# A nanobody against a TfoX N-terminal domain-containing protein

The nanobody covered a surface formed by a helix near the target's amino terminus, the acidic loop following it, and part of a later helix. The target was a TfoX N-terminal domain-containing protein from a Deltaproteobacteria bacterium, possibly just one domain of it. All structures and binding outcomes here came from computation, not experiment.

Target sequence: MSEPSPEVIAAFETALPEDDRVEQKKMFGSPCAFVHRQMFFGTFEASIVARVGPERVLALAEQPGMQVFTLAPDKQWDDYVQMDPTTDPAMVAELATEALAWAAALPKKVKRPKKKLRRRRQKASPTG

Starting nanobody: EVQLVESGGGLVQPGGSLRLSCAASGVTGRIIGMGWFRQAPGKGREFVATHIDTRRTRRTNYADSVKGRFTISRDNAGNSVYLQMNSLRAEDTAVYYCLFIALGPGNRPGREAYWGQGTQVTVSS

Predicted complex (target, then binder):
Amino acid sequence: MSEPSPEVIAAFETALPEDDRVEQKKMFGSPCAFVHRQMFFGTFEASIVARVGPERVLALAEQPGMQVFTLAPDKQWDDYVQMDPTTDPAMVAELATEALAWAAALPKKVKRPKKKLRRRRQKASPTG
Amino acid sequence: EVQLVESGGGLVQPGGSLRLSCAASGVTGRIIGMGWFRQAPGKGREFVATHIDTRRTRRTNYADSVKGRFTISRDNAGNSVYLQMNSLRAEDTAVYYCLFIALGPGNRPGREAYWGQGTQVTVSS
């Protein structure tokens, strides 16, 4: 089980908005934050990620220590910026607040009711 | 105008103790985080300790390298942060910087980060 370092956790916790709509939970042991069931801010390995949209990510990636979030060597999530935990805490917090606003403006995901014993090829998500 | 006054650094022998202090004035938002970072010669800035006090979280975090030897604390007013450093080692030699993180003015959701100018800690025989 891989847990982020105390530095990564501290960077995440100090920047996390205090908005009542924010839900914090762990994804595979890594602290992450959601609004309207949309992830907007979190930790990944030794880094912090914020969902600010693809145009904003491209602009941010021009700065040192900022890059497009890369989940695997050939897989990028274009709407997330990835940053080092040594990033200025004010910048991390600014991006977390921006990410909250961006994700909160997205259409709210609809929670599908659990279906009793029907798990075959049926899709329960409206975007599925 | 925000001012941070750091003190308590100096020269100490291995195994010794020092207590760093950092006092903030002029901060207008609620202080929700305070901490210490350090930078050794030729190295990047390294996290040491934080104390976080938000609506969601009251937590102290330490770097593994200092856990058990260093203790972060604050005064009752929350405008001063301290670092008690015990069992000091040569590897602890660095410039130590305090950090305060506060909410933005009014009801704004932003954060303001205020860094001290640094205080030298030297652990040598």

Numbering runs sequentially along each chain, without an antibody scheme. Every mutation was in the nanobody, and each variant was made from the running best and compared with it.

## 1. Pro109Asn

Pro109Asn, in CDR3, outperformed the starting design in silico and became the running best. Proline had only grazed target Thr97. Asparagine packed against target Pro17 and Thr97, hydrogen-bonded to the Glu18 backbone, and bonded to Thr97 through its own backbone. Unlike proline, it can donate hydrogen bonds, which probably helped.

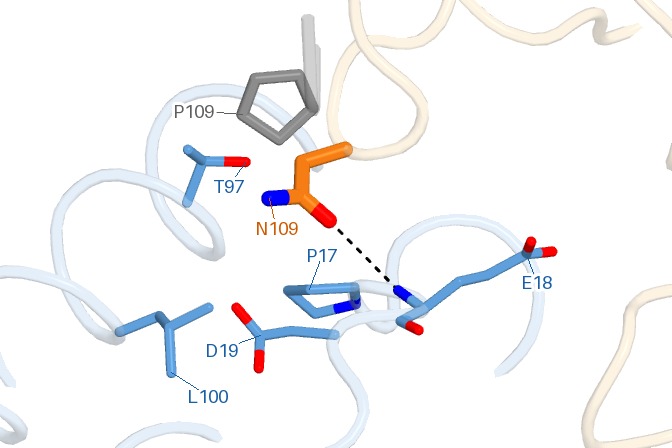
Pro109Asn near target Pro17, Glu18 and Thr97, with the old side chain gray, the new one orange and target residues blue. Here and below, any dashes link polar atoms that lie close in one sampled model; some don't hold up in repeat predictions, and the text doesn't count them.

## 2. Ile32Phe and Arg56Ser

Pairing Ile32Phe in CDR1 with Arg56Ser in CDR2 was far inferior by the score. No reliable pose emerged. Ile32 had skimmed target Thr14 and Glu18, while Arg56 had lain against Leu16 and Val22 and bonded to the loop's backbone. Either added bulk or lost reach could have been responsible.

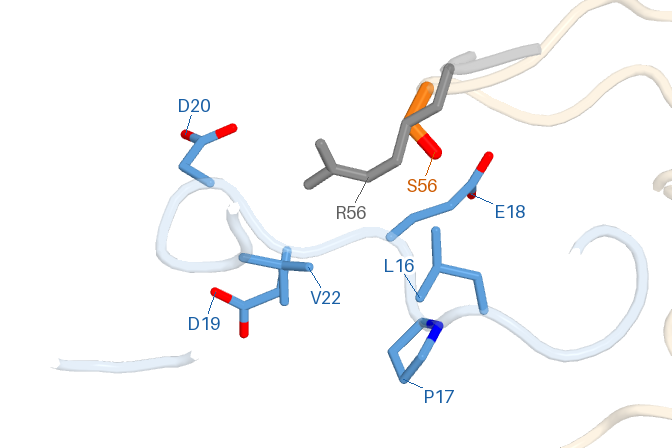
Arg56Ser beside target Leu16, Pro17, Asp19 and Val22.

## 3. Arg55Lys and Arg56Ser

With Arg55Lys and Arg56Ser in CDR2, the variant underperformed in silico. Lys55 kept the salt bridge to target Asp20 but lost a hydrogen bond to the Glu18 backbone. Ser56 traded all of arginine's loop contacts for a hydrogen bond to target Gln24, plausibly the larger loss.

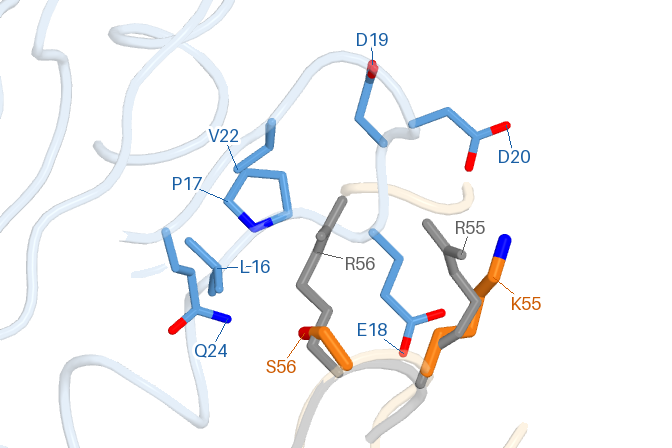
Arg55Lys and Arg56Ser beside target Glu18, Asp20, Val22 and Gln24.

## 4. Arg56Tyr

Arg56Tyr proved superior by the score and was carried forward. Tyrosine retained the packing on target Leu16 and Val22 and extended it to Pro17, Glu18 and Gln24. Hydrogen bonds to the Pro17 and Asp19 backbone survived, though the one to Val22 did not. A broad ring apparently suited this site better than a flexible, charged chain.

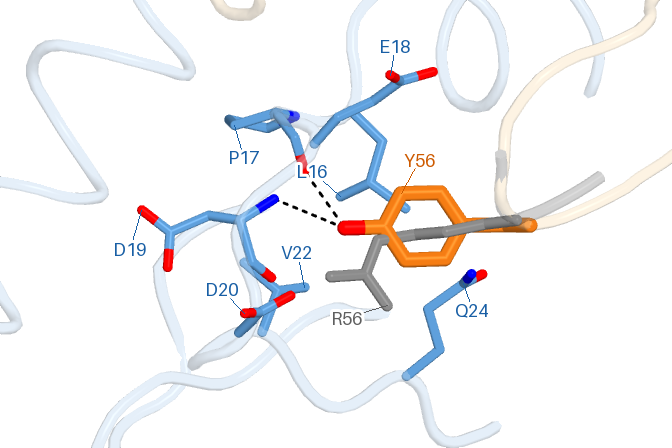
Arg56Tyr among target Leu16, Pro17, Glu18, Val22 and Gln24.

## 5. Tyr56Lys

Tyr56Lys underperformed the running best in silico. Lysine bonded to the backbone of target Asp19 and Val22 but packed only against Leu16 and Glu18. Even beside an acidic loop, positive charge seemed a poor substitute for the ring's coverage.

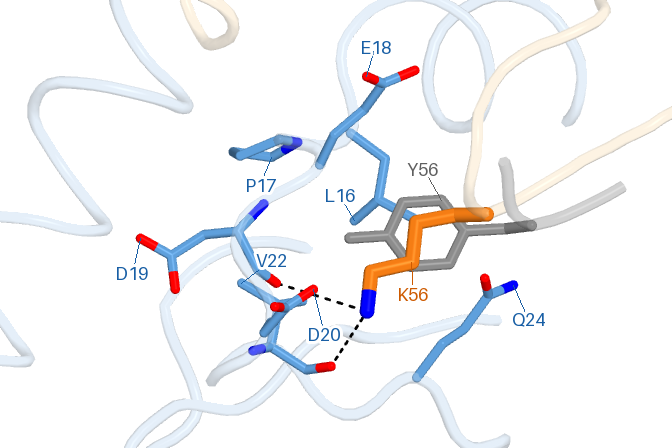
Tyr56Lys near target Leu16, Glu18, Asp19 and Val22.

## 6. Ile32Tyr, Arg55Tyr, Ile101Gln and Arg108Glu

Together, Ile32Tyr, Arg55Tyr, Ile101Gln and Arg108Glu were much inferior by the score. The complex could not be modelled confidently. The mutations removed the salt bridge to target Asp20, altered both isoleucines touching Thr14, and put an acid near Glu18, so no single cause stood out.

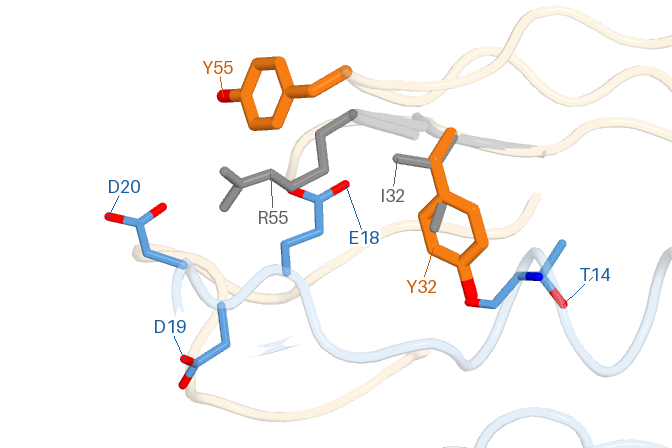
Arg55Tyr and Ile32Tyr, laid onto the earlier pose, near target Thr14, Glu18 and Asp20.

## 7. Arg55Gln, Tyr56Ile, Ile101Phe and Ala113Leu

The variant carrying Arg55Gln, Tyr56Ile, Ile101Phe and Ala113Leu underperformed badly in silico. Its placement was uncertain. CDR2 had lost a charge and a ring at the target's acidic loop, while two enlarged CDR3 side chains may have crowded target Pro89.

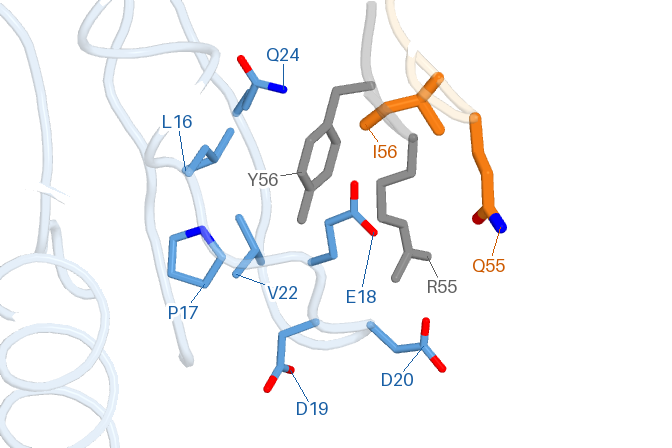
Tyr56Ile and Arg55Gln, laid onto the earlier pose, near target Leu16, Glu18, Asp20 and Val22.

## 8. Arg55Tyr

Alone, Arg55Tyr was inferior by the score. Tyrosine preserved the packing and main-chain hydrogen bond with target Glu18, but the salt bridge to Asp20 became an ordinary hydrogen bond. That suggested the charge itself mattered here.

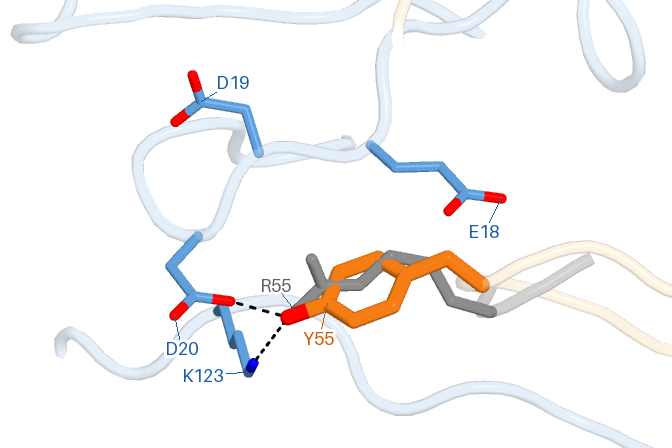
Arg55Tyr beside target Glu18 and Asp20.

## 9. Arg30Ser

Arg30Ser, in CDR1, underperformed in silico by a wide margin. Arginine had formed a salt bridge with target Glu18, whereas short, neutral serine made no lasting contact. Nanobody Ile32 also lost its packing on target Thr14, so the bridge may have helped position CDR1.

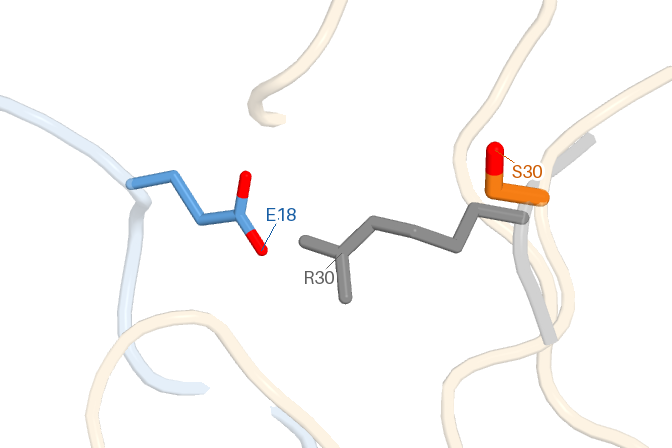
Arg30Ser opposite target Glu18.

## 10. Arg30Ser, Ile52Lys, Thr54Asp and Tyr56Glu

Combining Arg30Ser, Ile52Lys, Thr54Asp and Tyr56Glu gave a design far inferior by the score. No dependable pose was found. Besides repeating the costly loss of Arg30, it placed a charge where Ile52 had touched target Thr14 and added two acids near an already acidic surface, probably inviting repulsion.

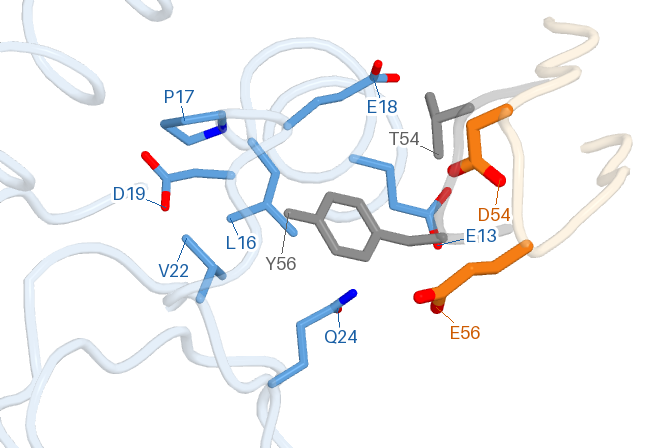
Tyr56Glu and Thr54Asp, laid onto the earlier pose, near target Glu13, Glu18 and Asp19.

## 11. Tyr56Trp

Tyr56Trp was about level with the running best by the score, and tyrosine stayed. Tryptophan packed against target Leu16, Glu18 and Val22 and bonded to the Pro17 backbone. Its contacts were fewer, but the large ring, along with new contacts from nanobody Arg55 and Asn61, may have compensated.

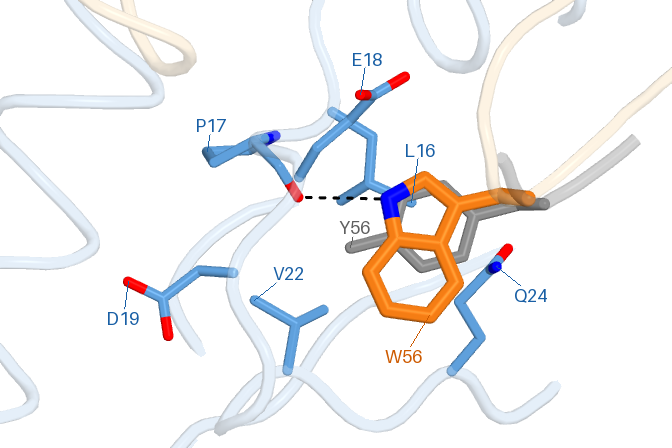
Tyr56Trp among target Leu16, Pro17, Glu18 and Val22.

## 12. Tyr56Thr

In silico, Tyr56Thr underperformed severely. Threonine held no steady contact with the target, presumably being too short to reach the loop as tyrosine had. New framework packing on target Ala10 and Pro89 did not make up the difference.

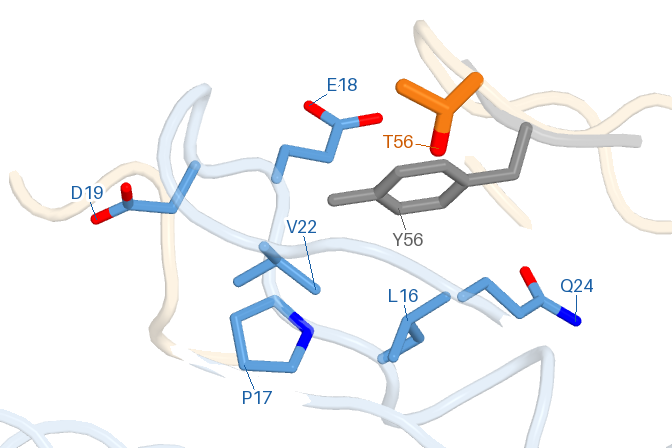
Tyr56Thr facing target Leu16, Pro17, Val22 and Gln24.

## 13. Thr54Ile

The CDR2 mutation Thr54Ile was greatly inferior by the score. Threonine had only brushed target Glu13 and Glu18, yet the variant had no credible pose. The contacts did not explain this, although hydrophobic bulk may fit poorly between those acids.

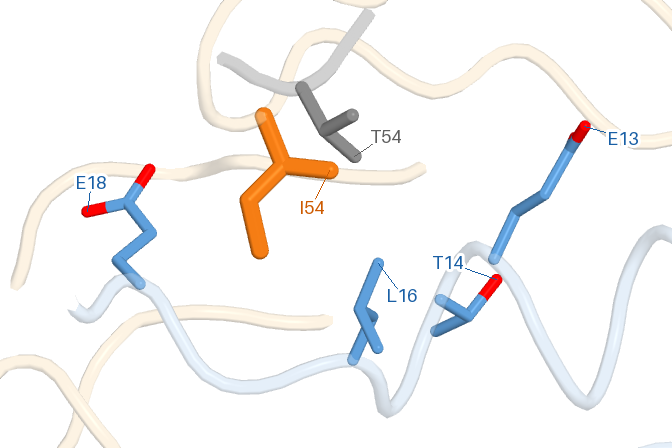
Thr54Ile near target Glu13, Thr14 and Glu18.

## 14. Arg30Gln, Tyr56Ser, Ile101Tyr and Asn109Gln

Arg30Gln, Tyr56Ser, Ile101Tyr and Asn109Gln jointly underperformed by a long way in silico. The binding position was unresolved. Side chains facing target Pro89 and Thr97 had grown, while the Glu18 salt bridge and the ring against the loop had gone. Earlier variants made those two losses likely contributors.

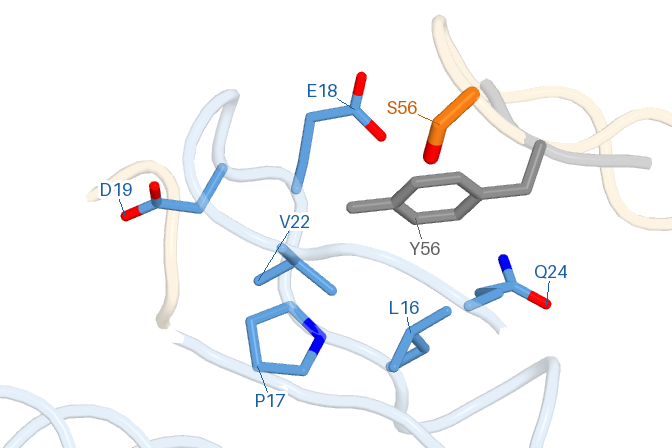
Tyr56Ser facing target Leu16, Pro17, Val22 and Gln24.

## 15. Ile52Phe, Arg59Tyr, Ile101Thr and Arg108Phe

By the score, the set of Ile52Phe, Arg59Tyr, Ile101Thr and Arg108Phe was far inferior. No convincing complex resulted. Both isoleucines had touched target Thr14, and Arg59 had formed a salt bridge with Glu13. Crowding of that helix was possible, but the effects could not be separated.

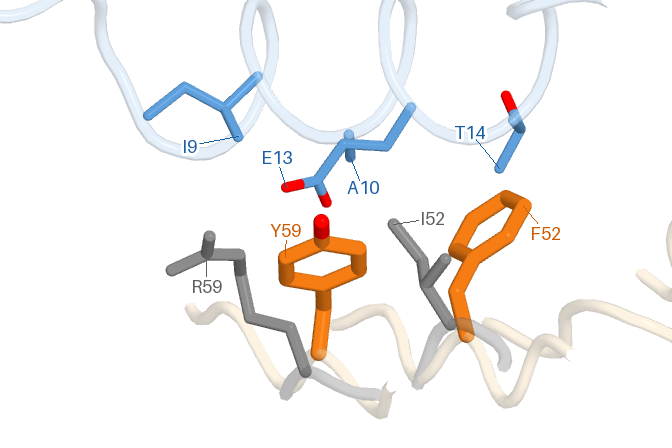
Arg59Tyr and Ile52Phe, laid onto the earlier pose, near target Ala10, Glu13 and Thr14.

## 16. Tyr56Gln and Arg108Tyr

Tyr56Gln with Arg108Tyr underperformed heavily in silico. Glutamine kept the hydrogen bonds to the backbone of target Pro17 and Asp19 but none of the packing. Tyr108 made no stable contact where arginine had grazed target Glu18. Hydrogen bonds alone seemed insufficient at position 56, though losing Arg108's charge may also have hurt.

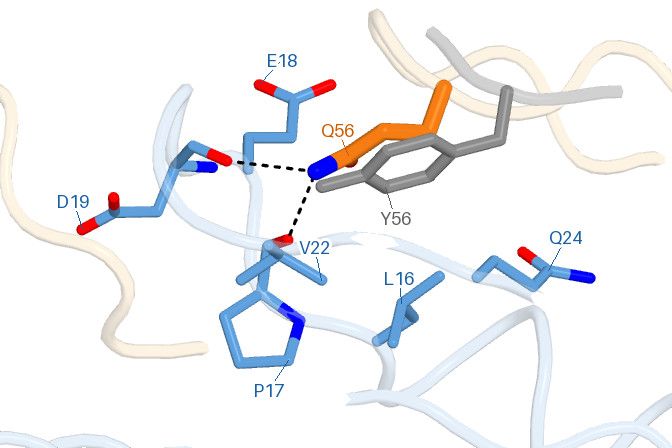
Tyr56Gln near target Leu16, Pro17 and Asp19.

## 17. Ile52Val and Arg59Tyr

The CDR2 pair Ile52Val and Arg59Tyr outperformed the running best in silico and replaced it. Valine kept the contact with target Thr14 and added Ala10, while Tyr59 packed against Glu13 without the former salt bridge. The smaller valine may have let the helix settle more snugly, but neither mutation was tested alone.

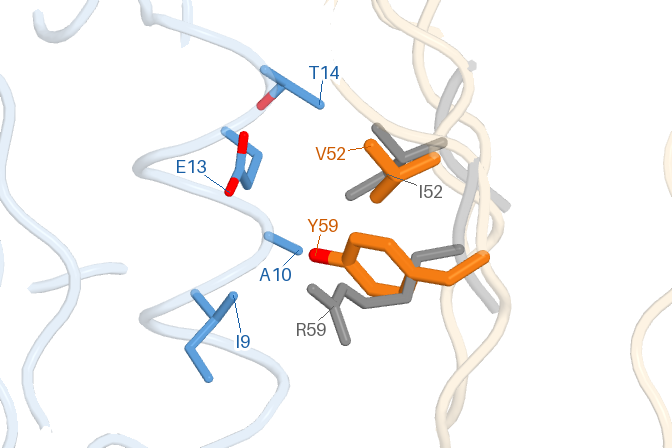
Ile52Val and Arg59Tyr beside target Ala10, Glu13 and Thr14.

## 18. Gly33Ser, Thr54Asn, Tyr59Arg and Ile101Val

Gly33Ser, Thr54Asn, Tyr59Arg and Ile101Val together were superior by the score and were kept. Ser33 packed against and hydrogen-bonded to target Thr14, which glycine had hardly reached. Asn54 turned a glancing contact into a bond to the Glu13 backbone, and Arg59 restored the salt bridge to that residue. Val101 preserved the packing on target Thr14 and Pro89. Better polar pairing along the helix was a plausible shared explanation.

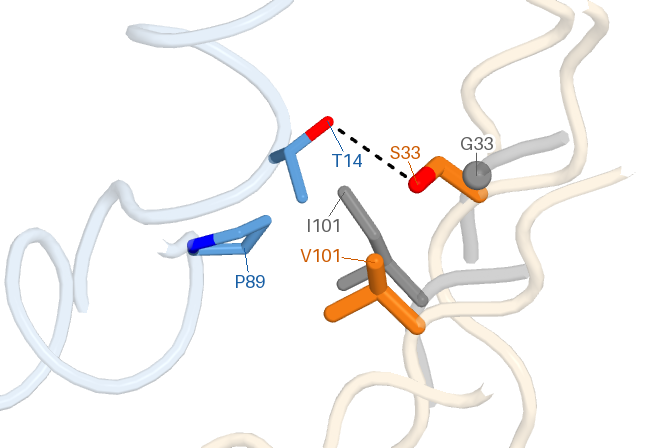
Ile101Val and Gly33Ser near target Thr14 and Pro89.

## The resulting design

Variant 18 was the best overall, far superior to the start by the score, with a confidently predicted interface. It carried Gly33Ser, Ile52Val, Thr54Asn, Arg56Tyr, Ile101Val and Pro109Asn.

Final nanobody: EVQLVESGGGLVQPGGSLRLSCAASGVTGRIISMGWFRQAPGKGREFVATHVDNRYTRRTNYADSVKGRFTISRDNAGNSVYLQMNSLRAEDTAVYYCLFVALGPGNRNGREAYWGQGTQVTVSS

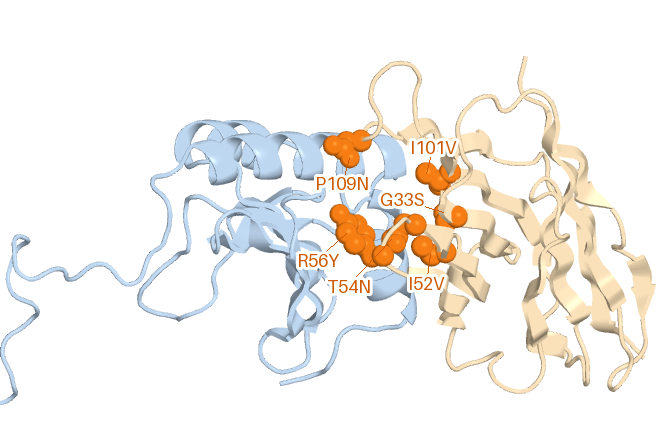
The final complex, with the target pale blue, the nanobody pale orange and side chains that differ from the start as orange spheres.

## What this target wants from a binder

At the target's acidic loop, the predictions favored arginines at nanobody positions 30 and 55, paired with Glu18 and Asp20. They also favored tyrosine or tryptophan at 56, covering target Leu16 and Val22, and asparagine at 109, linking the loop to Thr97.

Along the target's first helix, they favored compact side chains: valines at nanobody positions 52 and 101 for packing, and Ser33 and Asn54 for hydrogen bonds, although these were only tested in combination. Nanobody Arg59 paired with target Glu13, but its charge appeared dispensable. Nanobody Phe47 and Arg111, never varied, supplied further contacts.

The predictions argued against removing the charge at 30 or 55, shortening the side chain at 56, or placing isoleucine at 54. Added acids and larger residues near target Thr14 and Pro89 also looked unfavorable, though only in variants with several mutations.